# Mutating a helical minibinder against elongation factor 1-beta

A phenylalanine in a loop of the target, ringed by side chains from two binder helices, was the most distinctive residue of this site. The target was elongation factor 1-beta from the Asgard group, and the binder was a 64-residue minibinder. All structures and binding effects described here came from computation, not from measurement.

Target sequence: MGEVLLVYEIRPETPEVTPKRLEELVRSKLPENVQMQDNPEEKPLFFGLVGIIGQFIIPEEDGAQDNLEDILNSIEEVSSIQMTFVTRL

Starting binder: SRAARRIALENFQEETRQAILENGNTAEMLRAARRYVERNRDRLDPETREEMLAFLDALERARQ

Predicted starting complex, target first:
Amino acid sequence: MGEVLLVYEIRPETPEVTPKRLEELVRSKLPENVQMQDNPEEKPLFFGLVGIIGQFIIPEEDGAQDNLEDILNSIEEVSSIQMTFVTRL
Amino acid sequence: SRAARRIALENFQEETRQAILENGNTAEMLRAARRYVERNRDRLDPETREEMLAFLDALERARQ
Repeated sequence: MGEVLLVYEIRPETPEVTPKRLEELVRSKLPENVQMQDNPEEKPLFFGLVGIIGQFIIPEEDGAQDNLEDILNSIEEVSSIQMTFVTRL
Repeated sequence: SRAARRIALENFQEETRQAILENGNTAEMLRAARRYVERNRDRLDPETREEMLAFLDALERARQ
């Protein structure tokens, strides 16, 4: 059973959702089998929004990526996500 | 002033075009641009706000 590293650009709904707050919200929703790397990079986006680049390690299992995306998209303060990189570990 | 309003409009238009180019999701970028106008409606001159919205409406029509 291997692991997969997934990298997402996570975009906030409004500028008041800071990168630190966005990280806190994401971490609060992650199941125990998903690791989010420390100190996600902040990324200036557009229209005053600043997102984060989240790096996640998940089990290499059917549906694990979809479940992570569902969790991230469920966060009210998150407007959208975009996967920018994926690799088996 | 008129010049300041024109500069503000042009900067908004350019940022919108750049966001679409860099991110490739026109619908999402137009939504983000409209939310920016809404958040700043009290700080935007009403004429400038109307021109920004008209610009976004034109872009929306063009992508359909």

That phenylalanine was target F47. The site also included target loop residues E13 and P15 and strand residues R11, F46, L49, S79, S80 and Q82. At the start, the binder met it with F12, E15, A19 and N23 on helix 1, and with E28, M29, A32, A33, R35, Y36 and R39 on helix 2. Each step mutated the best design so far, called the parent, and was compared with it. Mutations always refer to the binder.

## 1. N23→D

In the N23→D variant, predicted recognition of the target was poorer, and the starting design remained the parent. Binder N23, on helix 1, had made a hydrogen bond to target R11. Aspartate might have seemed a natural partner for an arginine, but the variant could not be placed on the target with confidence, so no contacts explained the loss.

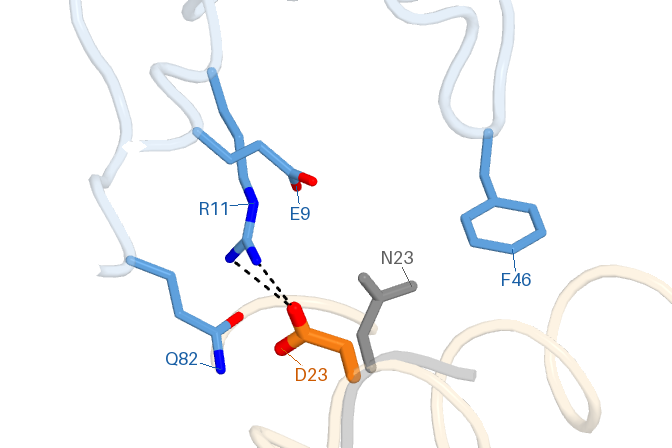
N23→D near target E9, R11, F46 and Q82, with the old side chain in gray, the new one in orange and target residues in blue. Throughout, dashed lines are the polar contacts of just the one model drawn; the discussion ignores those that don't recur across predictions.

## 2. M29→I

M29→I was a predicted improvement on the parent and was carried forward. Both side chains at this helix 2 position lay against target F46. Nearby, binder E28 and R31 gained hydrogen bonds to target S79, and E28 also settled against that serine. Isoleucine is less flexible than methionine and may have seated the helix more firmly while keeping the contact nonpolar.

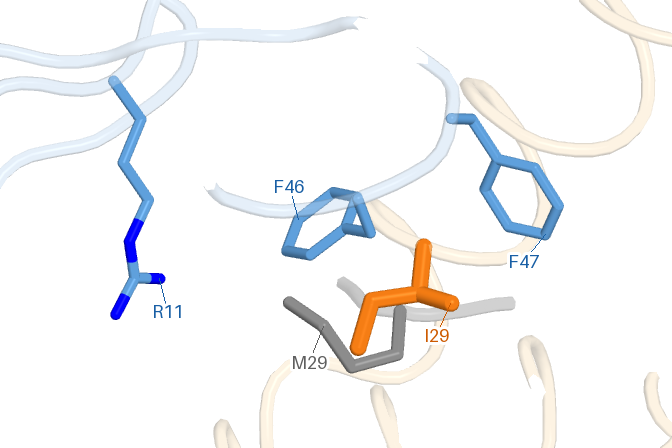
M29→I beside target R11, F46 and F47.

## 3. E28→L

Incorporating E28→L was predicted to reduce affinity, and the mutation was dropped. On helix 2, binder E28 had formed a salt bridge with target R11 and hydrogen bonds with target S79 and S80. Leucine could supply none of these, and no reliable arrangement of the complex emerged. This parent probably depended on those polar links.

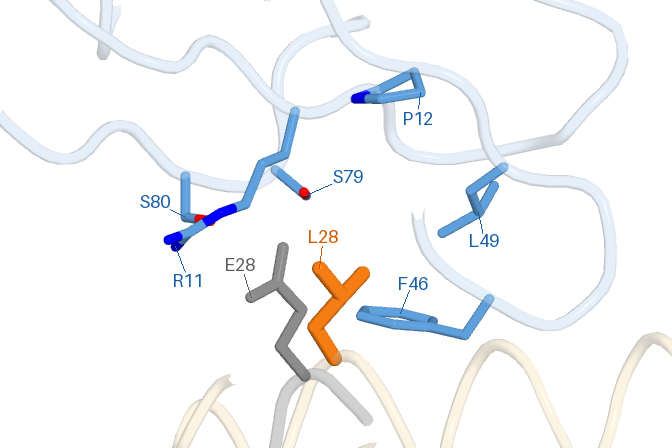
E28→L among target R11, F46, L49, S79 and S80.

## 4. A32→E + R39→Q

Carrying A32→E + R39→Q, the binder formed a modelled interaction far weaker than that of the parent, which was retained. On helix 2, binder A32 had touched target F46, while binder R39 had rested on target P15 and hydrogen-bonded to the backbone of target F47. The variant's position on the target was uncertain. A charge beside aromatic rings and a shorter side chain at position 39 were both plausible costs, but this step could not separate them.

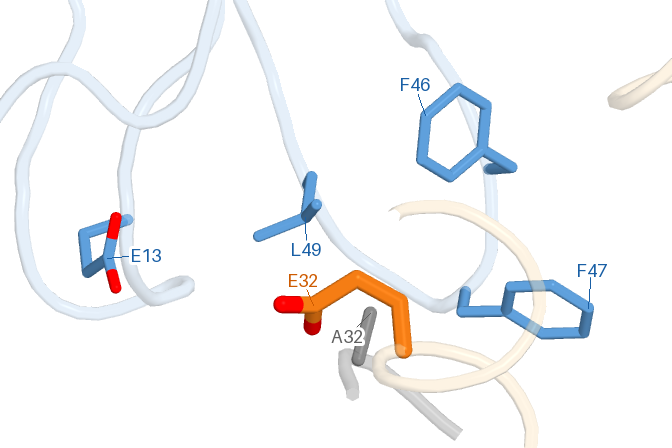
A32→E with target E13, F46, F47 and L49.

## 5. E15→V

With E15→V, computed recognition of the target was poorer, so the glutamate stayed. Binder E15, on helix 1, had both leaned on target F47 and hydrogen-bonded to its backbone. Valine preserved the packing but had no polar group for the bond, which suggested that nonpolar contact alone was not enough here.

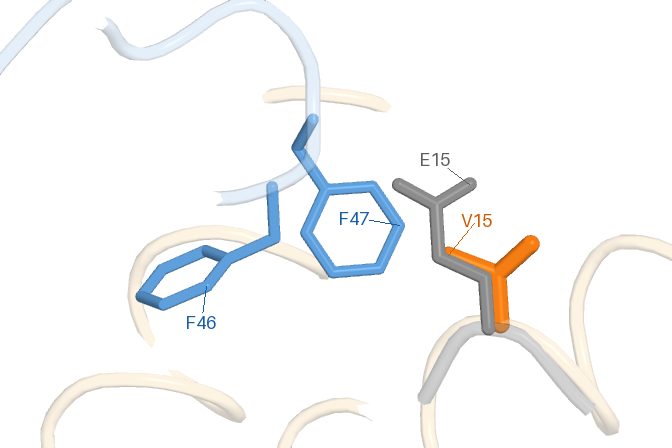
E15→V next to target F46 and F47.

## 6. N23→V

N23→V came out as a predicted improvement, and the variant became the parent. Binder N23 had by now been lying against target F46, without its original bond to target R11. Valine contacted both, perhaps suiting the surface formed by the ring and the arginine's hydrocarbon stem.

Elsewhere, binder E15 gained contact with target F46, and binder E22 formed a salt bridge with target K43 while approaching the like-charged target E9. Binder E28 lost its salt bridge to target R11 and its packing against target S79.

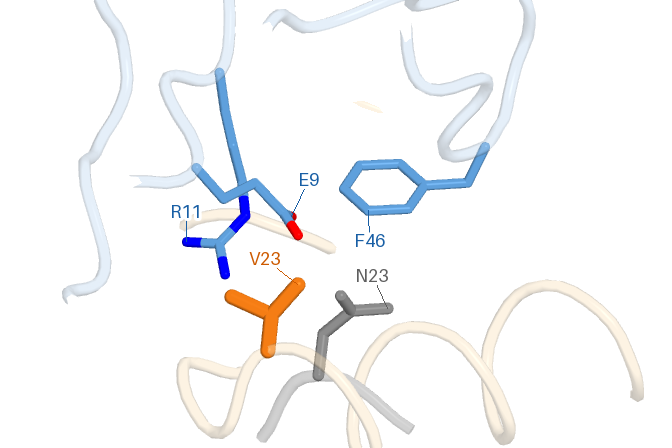
N23→V alongside target E9, R11 and F46.

## 7. A33→K

Introducing A33→K was predicted to reduce affinity sharply, and the parent was kept. The methyl group of binder A33, on helix 2, had sat against target F47. With lysine there, the model found no dependable binding position. A long, charged side chain probably could not be accommodated so close to the ring.

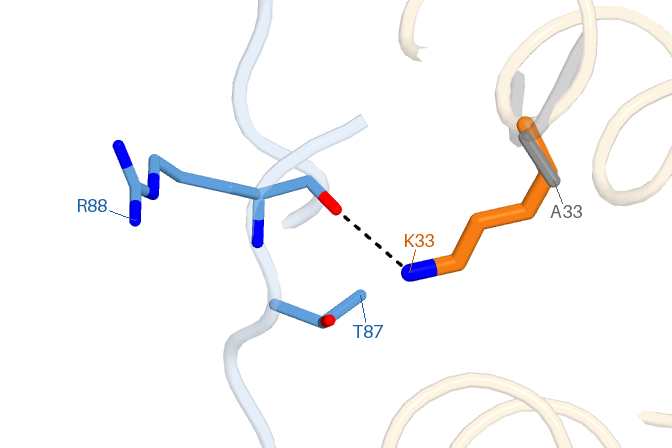
A33→K with target T87 and R88, the old binder laid onto the new pose.

## 8. E28→Q + I29→E

With E28→Q + I29→E, the binder's computed interaction was far weaker than the parent's, and neither mutation was kept. Binder E28 had hydrogen-bonded to target S79 and S80, and binder I29 had covered part of target F46. The new complex was too uncertain to read. Placing a carboxylate against that ring seemed the likelier cost, although neither mutation was tested alone.

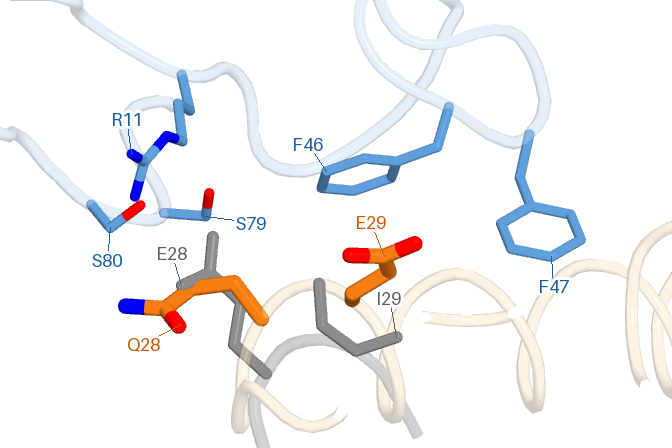
E28→Q + I29→E near target R11, F46, F47, S79 and S80.

## 9. A32→L + R35→N

In the A32→L + R35→N variant, predicted recognition was better, and both helix 2 mutations passed into the parent. Binder A32 had only grazed target F46, F47 and L49, whereas leucine nestled against F47 and L49. Binder R35 had held target E13 through a salt bridge and a backbone hydrogen bond, but asparagine scarcely reached it.

Binder I29 also gained contact with target F47, and binder R39 recovered a bond to the F47 backbone that had lapsed in the parent. The links from binder E28 to target S80 and from binder R39 to target E16 disappeared. Fuller nonpolar packing may have outweighed the polar losses, but the gain could be assigned only to the pair.

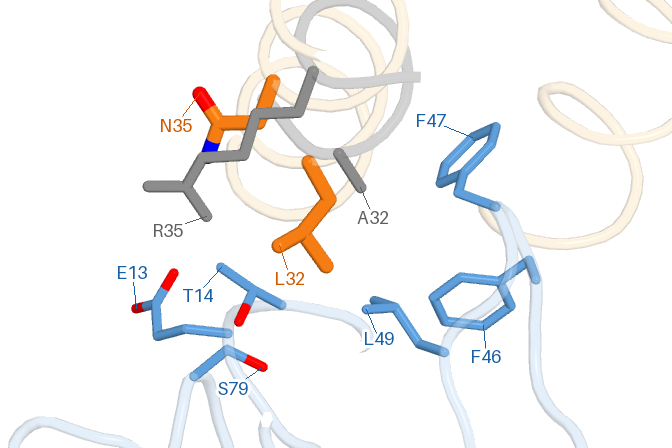
A32→L + R35→N among target E13, T14, F46, F47, L49 and S79.

## 10. R39→Q

R39→Q alone was a predicted regression from the parent and was set aside. Binder R39 had lain along target P15 and bonded to the backbone of target F47. Glutamine merely brushed target T14, P15 and E16. Although it can donate hydrogen bonds, it apparently lacked the reach to replace arginine.

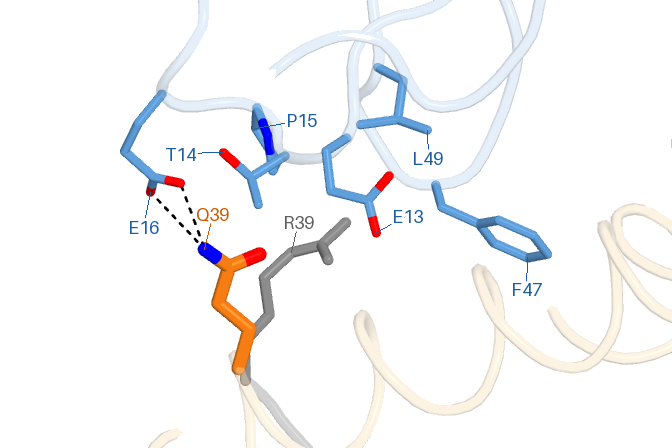
R39→Q with target T14, P15, E16 and F47.

## 11. A33→F

Incorporating A33→F was expected to reduce affinity greatly, so the parent stood. The contact between binder A33 and target F47 gave way to a complex with no trustworthy geometry. Aromatic rings often pair well, but this one probably had no room. Since lysine had also fared badly, size seemed a better common explanation than charge.

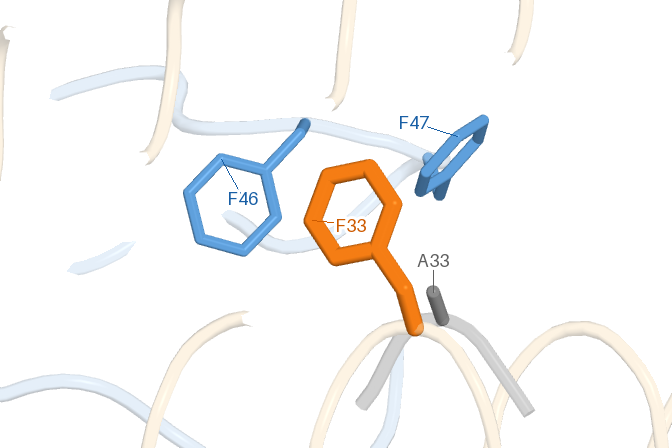
A33→F beside target F46 and F47.

## 12. A8→V + V23→N

Carrying A8→V + V23→N, the binder formed a weaker predicted interaction than the parent, and both mutations were discarded. Binder position 8, on helix 1, made no consistent target contact with either side chain. At position 23, asparagine restored the hydrogen bond to target R11 but gave up valine's packing against target R11 and F46. Together with step 6, this pointed to the reversion, though an indirect effect of binder V8 was not excluded.

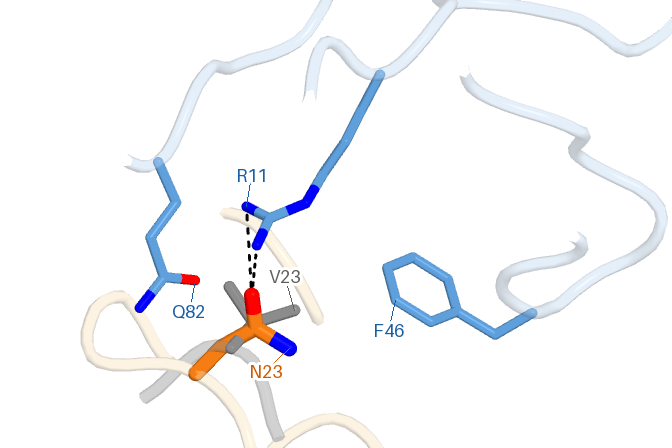
V23→N near target R11, F46 and Q82.

## 13. A33→Y

In the A33→Y variant, modelled recognition was far poorer, and alanine was retained. Binder A33 had fitted against target F47, while the tyrosine variant had no convincing placement. The result matched those for lysine and phenylalanine, supporting the inference that helix 2 passed too close to the ring for a large side chain here.

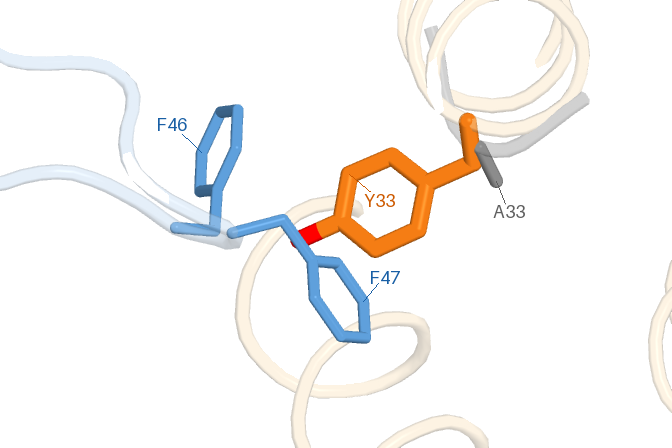
A33→Y next to target F46 and F47.

## 14. E28→L

E28→L gave essentially no predicted change from the parent and was not adopted. Both glutamate and leucine only skimmed target S79 and S80, and binder L32 picked up a contact with S79.

The same mutation had been harmful in step 3, when binder E28 still held a salt bridge and hydrogen bonds. Those had since gone, so there was presumably little left to lose. The effect of a mutation depended on the parent that received it.

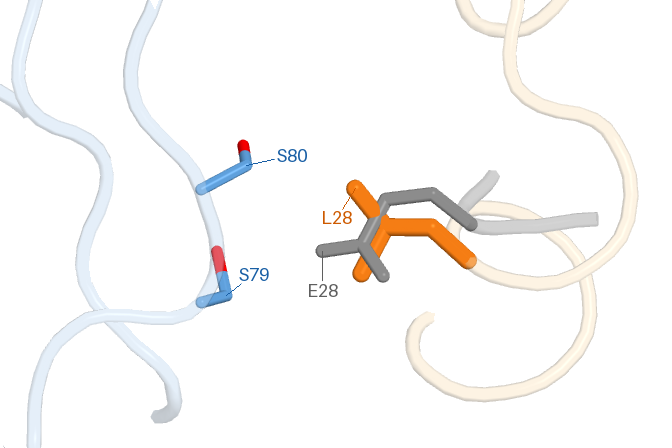
E28→L by target S79 and S80.

## 15. A19→T

Introducing A19→T was predicted to lower affinity by a large margin, leaving the parent in place. On helix 1, binder A19 had rested against target F46, and threonine did too, so the contacts did not explain the loss. Extra bulk, a poorly satisfied hydroxyl or threonine's lower helix propensity might have contributed.

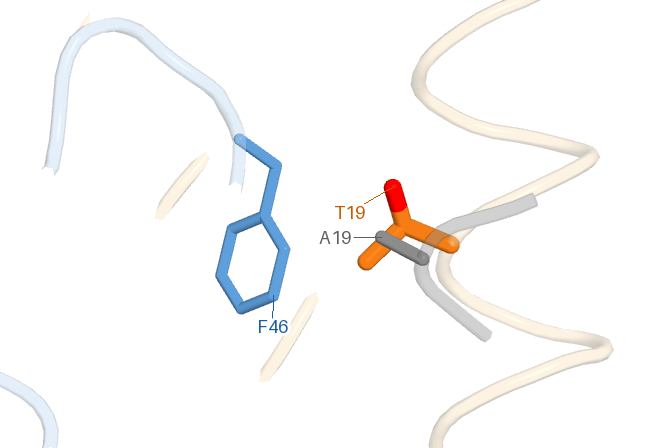
A19→T against target F46.

## 16. L32→V + R39→F

With L32→V + R39→F, the computed interaction was far weaker than the parent's, and the pair was rejected. Valine kept leucine's contacts with target F47 and L49 and added target F46, but binder I29 lost touch with F47. Phenylalanine lay against target E16, giving up arginine's contact with target P15 and its bond to the F47 backbone. Binder E28 regained a hydrogen bond to target S80. Step 10 suggested that losing arginine contributed, while valine's share remained unknown.

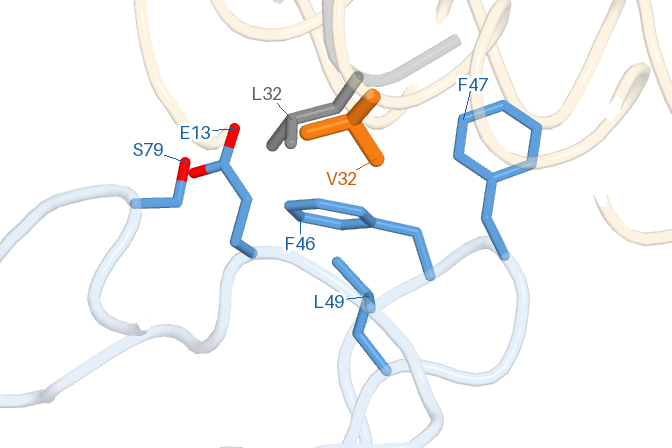
L32→V among target E13, F46, F47, L49 and S79.

## 17. R39→Y

In the R39→Y variant, predicted recognition was poorer, and arginine stayed. Like phenylalanine, tyrosine settled against target E16 instead of target P15 and made no bond to the backbone of target F47. Binder E28 again bonded to target S80, without offsetting the loss. Neither an amide nor a ring seemed able to reproduce arginine's long, flexible stem and hydrogen-donating tip.

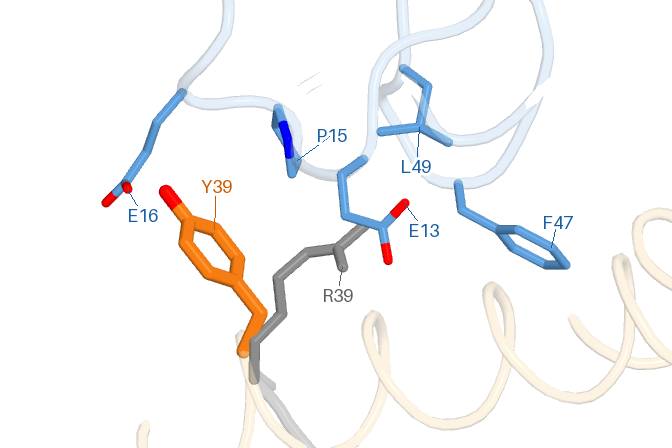
R39→Y with target E13, P15, E16, F47 and L49.

## The resulting design and the target's preferences

The best design was the one from step 9, carrying M29→I + N23→V + A32→L + R35→N. It was predicted to be a far better binder than the starting design, and its interface was modelled with confidence.

Final binder: SRAARRIALENFQEETRQAILEVGNTAEILRLARNYVERNRDRLDPETREEMLAFLDALERARQ

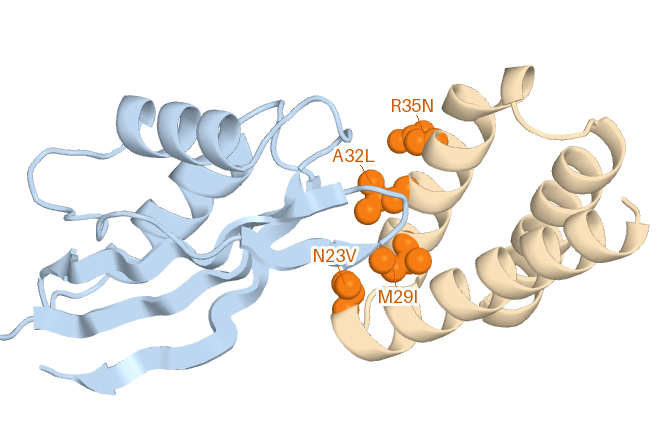
The whole final complex, with the target in pale blue, the binder in pale orange and the side chains that differ from the start as orange spheres.

The predictions favored a close, largely nonpolar fit around target F46 and F47. Binder F12, L32, A33 and Y36 surrounded F47, binder A19 and V23 met F46, and binder E15 and I29 touched both. The preferred binder side chains were valine at 23, which also contacted target R11, and isoleucine at 29. Leucine at 32 extended the packing to target L49, though it was tested only alongside asparagine at 35.

Among polar groups, the predictions favored binder E15 and R39, both bonded to the backbone of target F47, with R39 also resting on target P15. Binder R31 formed a salt bridge with target E13, but like F12 and Y36 it was never mutated, so its importance was untested. Binder position 28 tolerated leucine once its polar links had gone.

The changes to avoid, as predicted, were bulky residues at binder position 33, threonine at 19, a return to asparagine or a switch to aspartate at 23, and loss of the backbone bonds made by 15 and 39. Glutamate at 29 or 32 was also suspect, though each appeared only in a paired mutation. Overall, the predictions favored alanine where the helices seemed to press closest to the target's rings, branched nonpolar side chains around them, and polar side chains long enough to reach the loop backbone.